# Designing a nanobody against a DUF4440 protein

The target is a DUF4440 domain-containing protein from Actinoplanes.

Target sequence: MQHEVAAAFEAYEKALISNDVEAILGFFAAGAVRYGLADQQVGLEEQRRWRLAQPPLPPGRFLRDTIISPYGDQVVVVNTRFGYPGRDVLGRQSQTWVRLPEGWRIVAAHVSEPLP

Starting nanobody, numbered sequentially along the chain: QVKLEESGGGLVQAGGSLRLSCAASERSDDWYPSAWFRQAPGAEREFVAVIYELSGVTYYADSVKGRFTISRDNAKVTVYLQMNNLKREDTAVYFCAVAVPPKPGERPSDYDYWGQGTQVTVSS

Computed backbone of the complex, before any changes:
């Protein structure tokens, strides 16, 4: 179980870095809600449209302090901080993963930065 | 193709320490989980530890938790296994392995590329 979400999260981050929009969307449940830094998406179609309109992430994205927290055998919360070379501020990413028949999927995601 | 080379094995007294290394000798631009497995004579390969490259998350077999530490050198794509307080039951051939793409991974079938192994022998 813990290995399953760790592997899925790794694959999600690889898809994010490569800007593979359809691969990224495959990690979300059909009705997933995502709140980005200045954006939000309810459901996969809104997320697809938003991601297709965005440039690729800057190179060199790295993660710090990743915590994978199981709550029973059906829910796992992943929290991490992310950054880029030359930027002092780390973002925060929180995801709720649930075990669905098609596999582990993100149902809720939140991205934030600390205020100046 | 990923090619893996283990080193650092040898003979050690019970209670001692060894550090194993696993280096990729061929280019890989993909970031993927790296693991250590071991195989004692007459036994199946058993999971020891895994590290997930992007998150840095690690998992250990219960038999080695608290004694072994998996880590990696980001600059060299080298994975290490620090083995402390070694016991006779740790005697085995140790293999490094990588999964491409990332897969949940305590089974040997979850891993795609394997090193040839390095012998660790713990004497009393």
């Amino acid at each position: 179980m813990q290995h399953e979400v760790a592997a899925a999260f790794e694959a999600y981050e690889k898809a994010l870095i490569s800007n593979d929009v359809e691969a990224i969307l495959g990690f979300f449940a059909a009705g997933a809600v995502r709140y980005g830094l200045a954006d939000q998406q309810v459901g996969l179609e809104e997320q697809r449209r938003w991601r297709l309109a965005q440039p690729p992430l800057p190179p060199g994205r790295f993660l710090r302090d990743t915590i994978i927290s199981p709550y029973g055998d059906q829910v796992v919360v992943v929290n991490t901080r992310f950054g880029y070379p030359g930027r002092d501020v780390l973002g925060r990413q929180s995801q709720t993963w649930v075990r669905l028949p098609e596999g582990w999927r993100i149902v809720a995601a939140h991205v934030s930065e600390p205020l100046p | 193709q990923v090619k893996l080379e283990e080193s650092g094995g040898g003979l050690v007294q019970a209670g001692g320490s060894l550090r194993l290394s696993c280096a990729a000798s061929e280019r890989s631009d993909d970031w993927y989980p790296s693991a250590w497995f071991r195989q004692a004579p007459g036994a199946e390969r058993e999971f020891v530890a895994v590290i997930y490259e992007l998150s840095g998350v690690t998992y250990y077999a219960d038999s080695v938790k608290g004694r072994f530490t998996i880590s990696r050198d980001n600059a060299k794509v080298t994975v290490y296994l620090q083995m402390n307080n070694l016991k006779r039951e740790d005697t085995a051939v140790y293999f490094c392995a990588v999964a491409v793409p990332p897969k949940p991974g305590e089974r040997p079938s979850d891993y795609d590329y394997w090193g040839q192994g390095t012998q660790v022998t713990v004497s009393s």

All structures and binding effects described here are predicted by computation, and none is measured in a laboratory.

## CDR1 and CDR3 along the target helix

What does D29→S do in the nanobody's CDR1, where D29 has no lasting contact with the target? Computed binding is level with that of the parent, the best design so far and here the starting one. S29 forms a backbone hydrogen bond to target K14, while binder L54 loses touch with target I17, so the effects may cancel. The change is not kept.

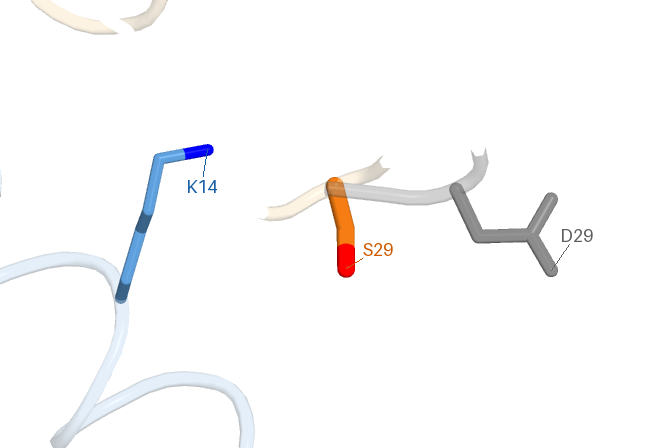
D29→S is shown with target K14, with the old side chain in gray, the new one in orange and target residues in blue. Only one of the repeated predictions is pictured each time, with dashes for its possible hydrogen bonds; only those that persist from model to model count as bonds in the text.

Binder W31, also in CDR1, rests against target I17. How does W31→Y fare? The calculation has no real preference, and the parent stays. Y31 lies against target K14 instead, apparently an even trade.

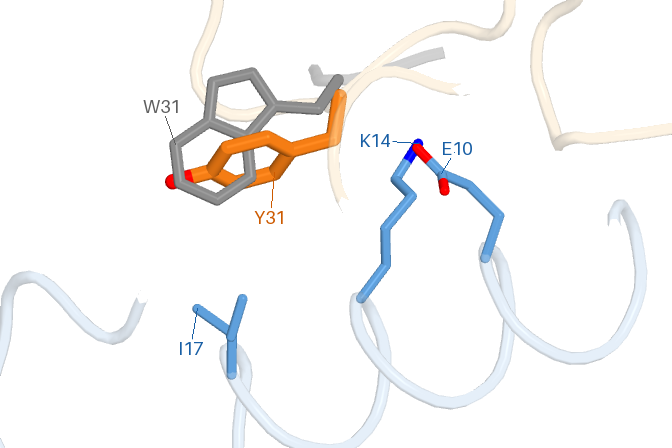
W31→Y is shown with target E10, K14 and I17.

In CDR3, E106 touches and hydrogen-bonds to target H3. What follows from E106→Q? Predicted binding holds steady, so the parent keeps E106. Q106 preserves both interactions, suggesting that the negative charge is dispensable.

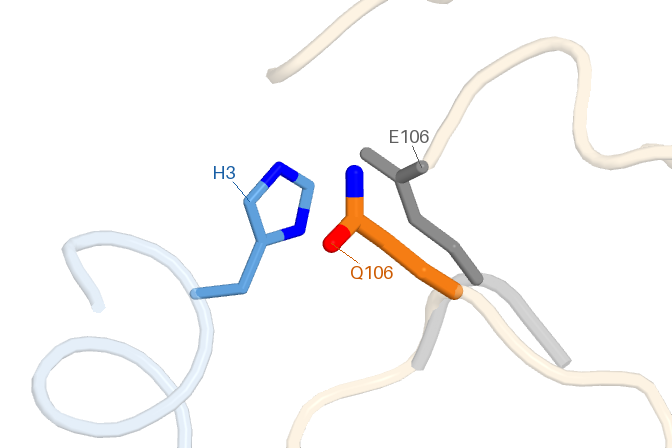
E106→Q is shown with target H3.

## CDR2 and its surroundings

Binder S55 in CDR2 sits against target F9 and T66, with backbone hydrogen bonds to E10 and T66. What is the effect of S55→Y? Computed binding goes down sharply, and the change is dropped. No reliable bound arrangement emerges. Serine lies where the target's helix meets its T66 loop, probably with too little room for an aromatic ring.

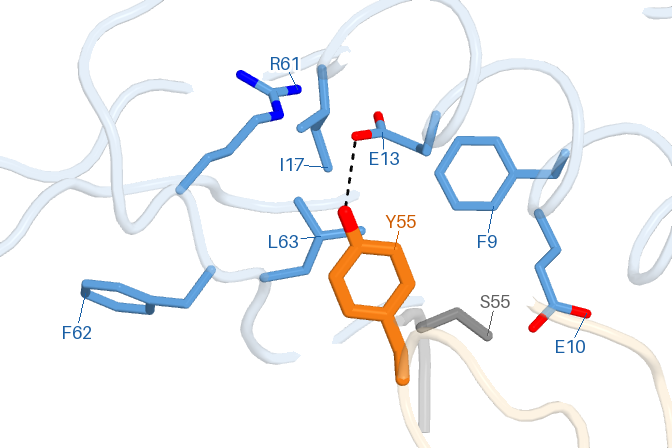
S55→Y is shown with target residues including F9, E10, E13 and L63.

How does D30→E/Y52→S/L54→A compare with the parent? Binder D30 grazes target K14, and Y52 covers A6, A7 and E10. L54 lies along E10, E13, K14 and I17, with a backbone hydrogen bond to E10. The set is strongly disfavored by the calculation and discarded. The nanobody's placement becomes uncertain. Shrinking both CDR2 side chains plausibly removes much of the contact surface, but no single change can be blamed.

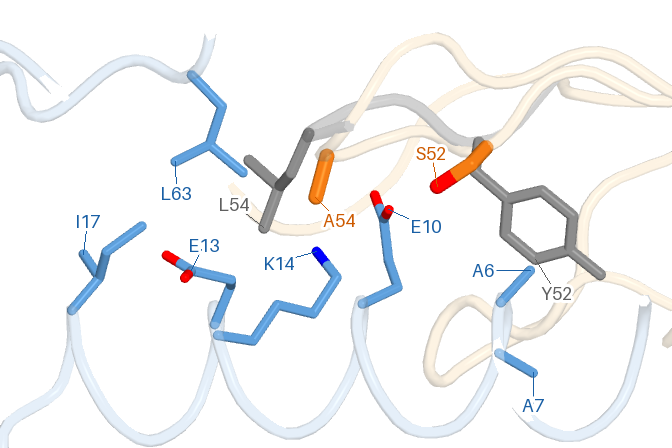
L54→A and Y52→S are laid onto the parent's pose, with target residues including A6, E10, E13 and K14.

In CDR3, P102 touches target A7, E10 and A11, and P104 touches H3 and E4. What happens when they change along with L54, the neighbor of target E10 and E13, in L54→P/P102→T/P104→I? The result is a large predicted loss, and the parent stands. The complex cannot be modelled with confidence. Proline at 54 lacks a backbone NH, and removing the CDR3 prolines may loosen that loop, though this trial cannot separate the effects.

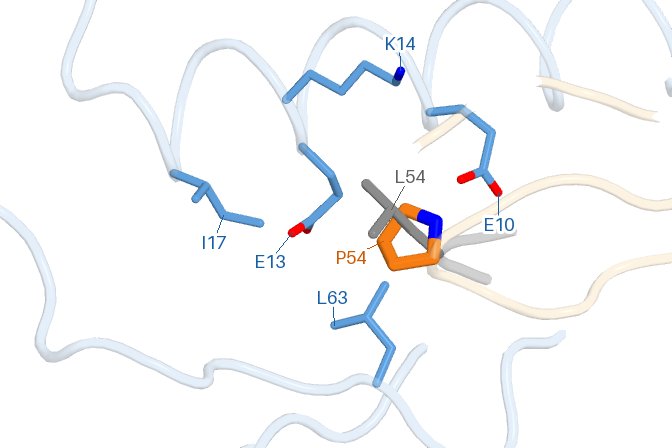
L54→P is shown with target E10, E13, K14, I17 and L63.

Does V100→K matter, at a CDR3 position with no regular target contact? Computed binding scarcely moves, and the change is left behind. K100 makes no regular contact either, which likely explains the tolerance. Binder L54 slips off target I17 at no evident cost.

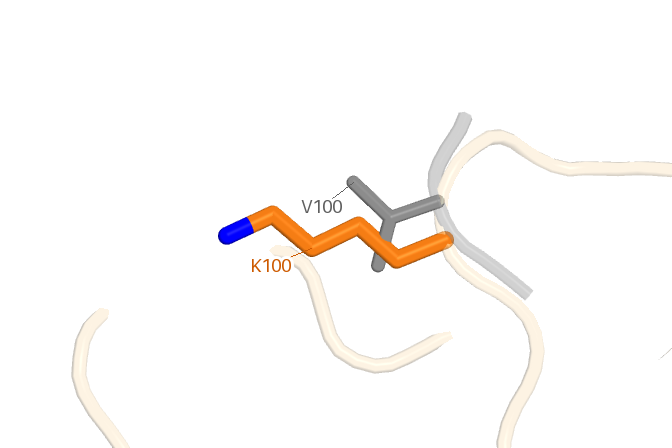
V100→K is shown with no target residue near enough to draw.

What about L54→V alone, at the residue spanning target E10, E13, K14 and I17? The variant is predicted to bind about as well as the parent, which is retained. V54 keeps the backbone hydrogen bond and the contacts with E10 and E13, and trades K14 and I17 for L63. A shorter hydrophobic side chain seems sufficient here.

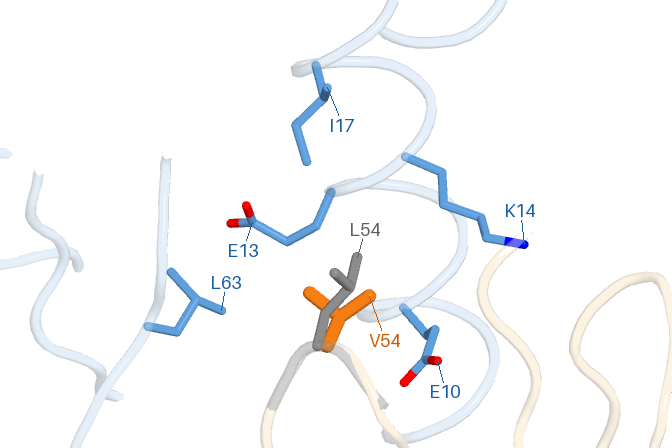
L54→V is shown with target E10, E13, K14, I17 and L63.

## CDR3 at H3 and CDR2 across the helix

How does P101→E/P104→G/E106→L fare in CDR3? P101 has no steady partner, P104 rests on target H3 and E4, and E106 touches and hydrogen-bonds to H3. The variant is predicted to bind more tightly and becomes the parent. E101 has no steady partner either, G104 only brushes H3 and A7, and L106 lies against H3. Binder Y52 gains a hydrogen bond to the H3 backbone. A nonpolar neighbor may suit the histidine ring, but the credit belongs to the whole set.

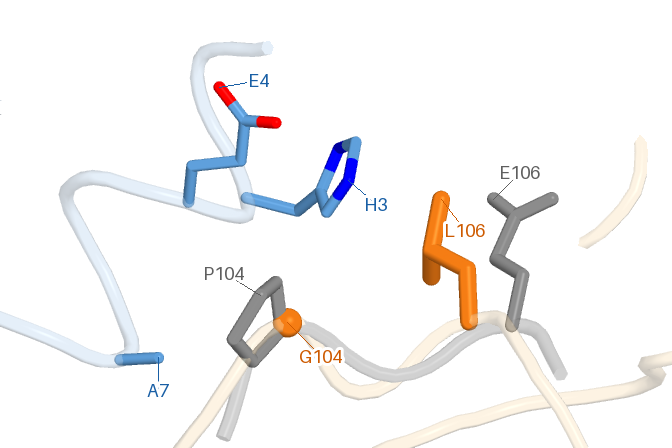
P104→G and E106→L are shown with target H3, E4 and A7.

In this parent, L54 contacts target E10 and E13 and keeps its backbone hydrogen bond to E10. What does L54→G do? Computed binding goes down, so leucine stays. G54 retains the hydrogen bond but loses the packing. Binder W31 now meets E10 and E13, and V100 makes a backbone hydrogen bond to K14, without making up the difference. Since valine is tolerated, the site probably needs some hydrophobic bulk against the glutamates' carbon stems.

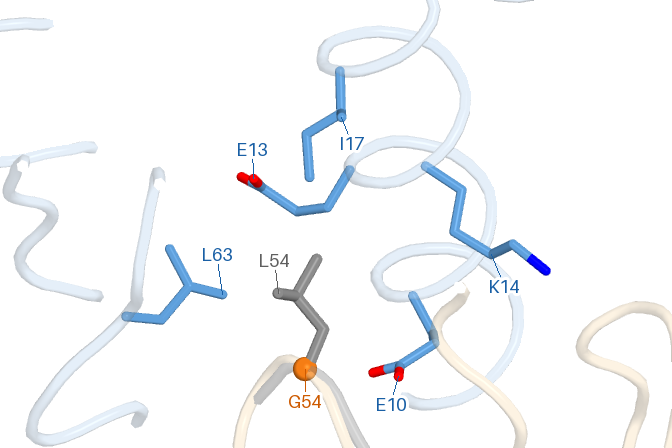
L54→G is shown with target E10, E13, K14, I17 and L63.

What comes of S55→E/G104→L/L106→M? S55 touches target F9 and T66 and bonds through the backbone to E10 and T66, G104 skims H3 and A7, and L106 rests on H3. The variant is predicted to bind far more weakly and is set aside. L104 reaches H3 and E4, but E55 and M106 hold no steady contact. CDR2 shifts: L54 leaves E13 for A6 and F9, V57 leaves T66, and Y52 touches H3 without its hydrogen bond. A larger, acidic residue beside target E10 is a plausible cause, though it is not tested alone.

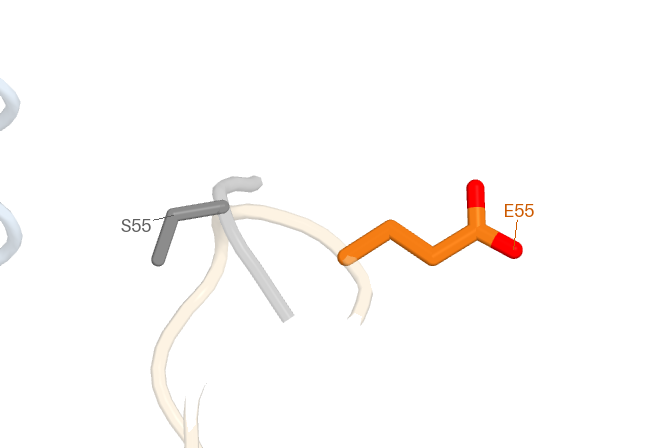
S55→E is shown with the parent laid onto the variant's pose and no target residue near enough to draw.

Binder V57 in CDR2 sits on target T66 and the strand residue I68. How does V57→T compare? It brings a predicted loss and is not adopted. T57 touches the same residues, so the contacts alone do not explain this. Threonine swaps a methyl group for a hydroxyl, which probably suits the nonpolar I68 less well.

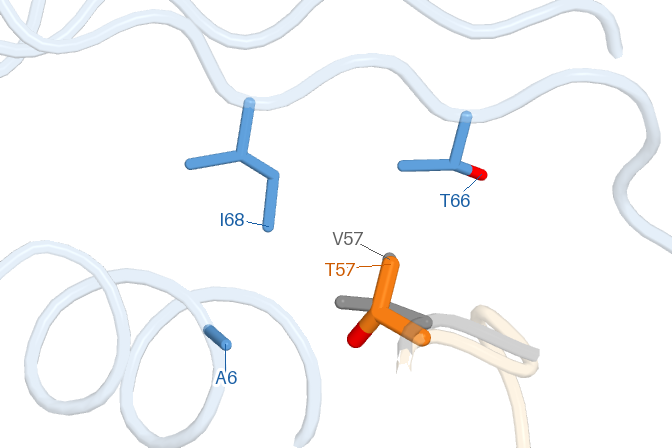
V57→T is shown with target A6, T66 and I68.

Y52 now covers target A6 and A7 and hydrogen-bonds to the H3 backbone. What is the result of Y52→L? Computed binding falls steeply, and the parent keeps tyrosine. L52 touches A6 and E10 but gives up A7 and the hydrogen bond, while binder S55 adds a hydrogen bond to E10. The small alanines likely leave a flat patch that a ring covers better than a branched chain.

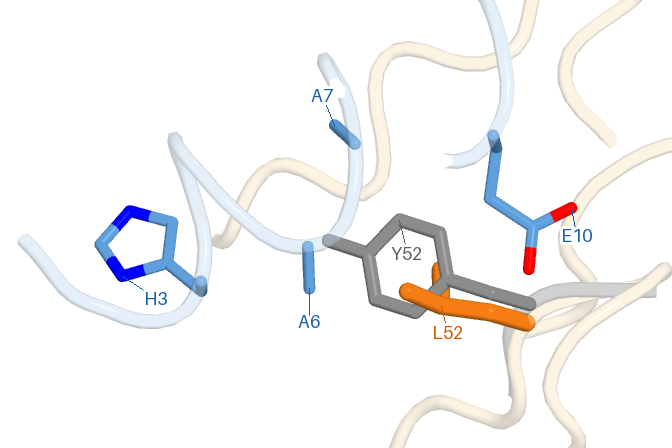
Y52→L is shown with target H3, A6, A7 and E10.

## Around E10 and K14

Binder E53 in CDR2 meets the target through a backbone hydrogen bond to E10. What does reversing its charge with E53→K do? The change is favored by the calculation and joins the parent. K53 keeps that bond, while binder E101 forms a salt bridge with target K14 and P102 also reaches K14. Lysine may ease repulsion near the acidic E10 and E13. Y52 loses its hydrogen bond to H3, which suggests that its ring matters more than that bond.

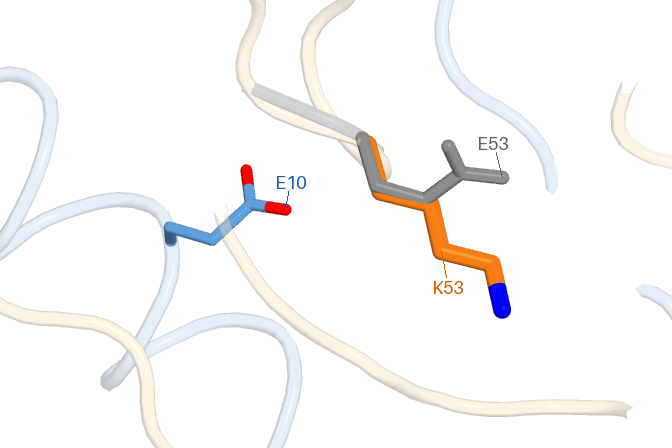
E53→K is shown with target E10.

How does D29→S behave in this parent, where D29 still has no lasting target contact? Predicted binding is essentially unchanged, and D29 remains. This time S29 finds no steady partner, so the position seems peripheral.

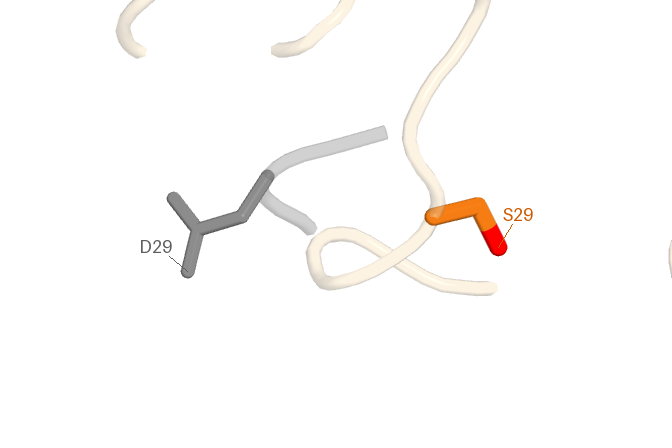
D29→S is shown with the parent laid onto the variant's pose and no target residue near enough to draw.

## Around Q2, H3 and A6

What does Y52→F/V57→P/Y59→W do to CDR2? Y52 lies on target A6, A7 and E10, and V57 on T66 and I68. Y59 touches Q2, H3 and A6 and hydrogen-bonds to the Q2 backbone. The predicted loss is large, and the parent is unchanged. No trustworthy docking arrangement is found. Proline could distort the backbone and tryptophan could crowd the helix, but their shares, and that of F52, are unknown.

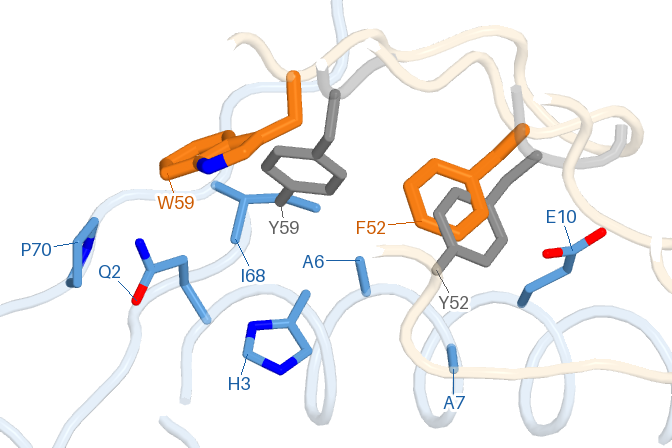
Y59→W and Y52→F are shown with target residues including Q2, H3, A6 and E10.

Binder G104 makes only glancing contact with target H3 and A7. What happens with G104→P, which restores the starting residue? Computed binding goes up, and the variant becomes the parent. P104 settles against H3 and A7. Binder S55 gains a hydrogen bond to E10, while Y52 leaves A7 and Y59 loses its bond to Q2. Proline probably adds contact surface and stiffens the loop, hinting that the earlier CDR3 gain came from position 101, 106 or both.

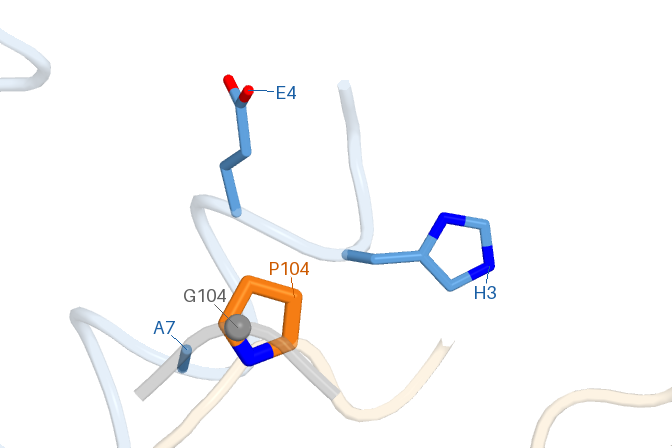
G104→P is shown with target H3, E4 and A7.

Y59 now rests on target Q2 and H3. What does removing its hydroxyl with Y59→F do? The calculation rates the two about equally, so Y59 stays. F59 touches Q2, H3 and A6, while binder Y52 loses contact with E10. The ring appears to do the work here.

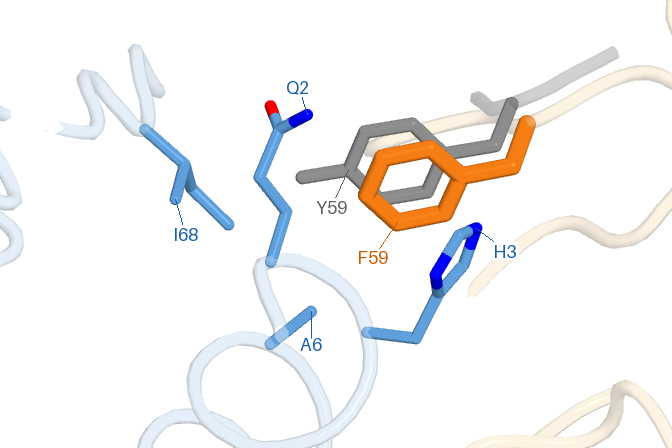
Y59→F is shown with target Q2, H3, A6 and I68.

## The complete interface

The best design overall carries E53→K/P101→E/E106→L. It is predicted to bind far more tightly than the starting nanobody, with a confidently modelled interface.

Its sequence: QVKLEESGGGLVQAGGSLRLSCAASERSDDWYPSAWFRQAPGAEREFVAVIYKLSGVTYYADSVKGRFTISRDNAKVTVYLQMNNLKREDTAVYFCAVAVEPKPGLRPSDYDYWGQGTQVTVSS

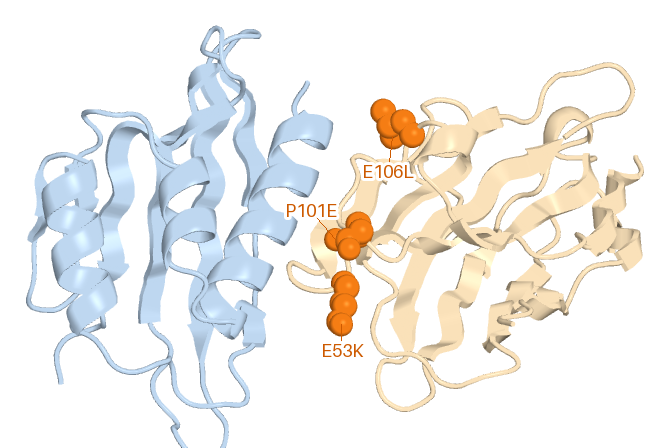
The final complex is shown with the target in pale blue, the binder in pale orange and side chains that differ from the start as orange spheres.

## What this target wants

The predictions favor a binder that covers the target's helix from Q2 to K14 and reaches across to T66 and I68. In CDR2, they favor tyrosine at 52 over target A6, leucine or valine at 54 against E10 and E13, and a small serine at 55 between F9 and T66. Positions 54 and 55 also make backbone hydrogen bonds to E10. Lysine is preferred to glutamate at 53, nonpolar valine suits 57, and either tyrosine or phenylalanine serves at 59.

In CDR3, the favored arrangement has proline at 102 and 104 along the helix, glutamate at 101 paired with target K14, and leucine at 106 against H3, though the last two are only introduced together. Positions 29, 31 and 100 tolerate the changes tried.

The predictions disfavor tyrosine at 55, leucine at 52, glycine at 54 and threonine at 57, and they rank glycine below proline at 104. Every combination that alters a CDR2 contact residue brings a large predicted loss, so that loop is best changed one position at a time.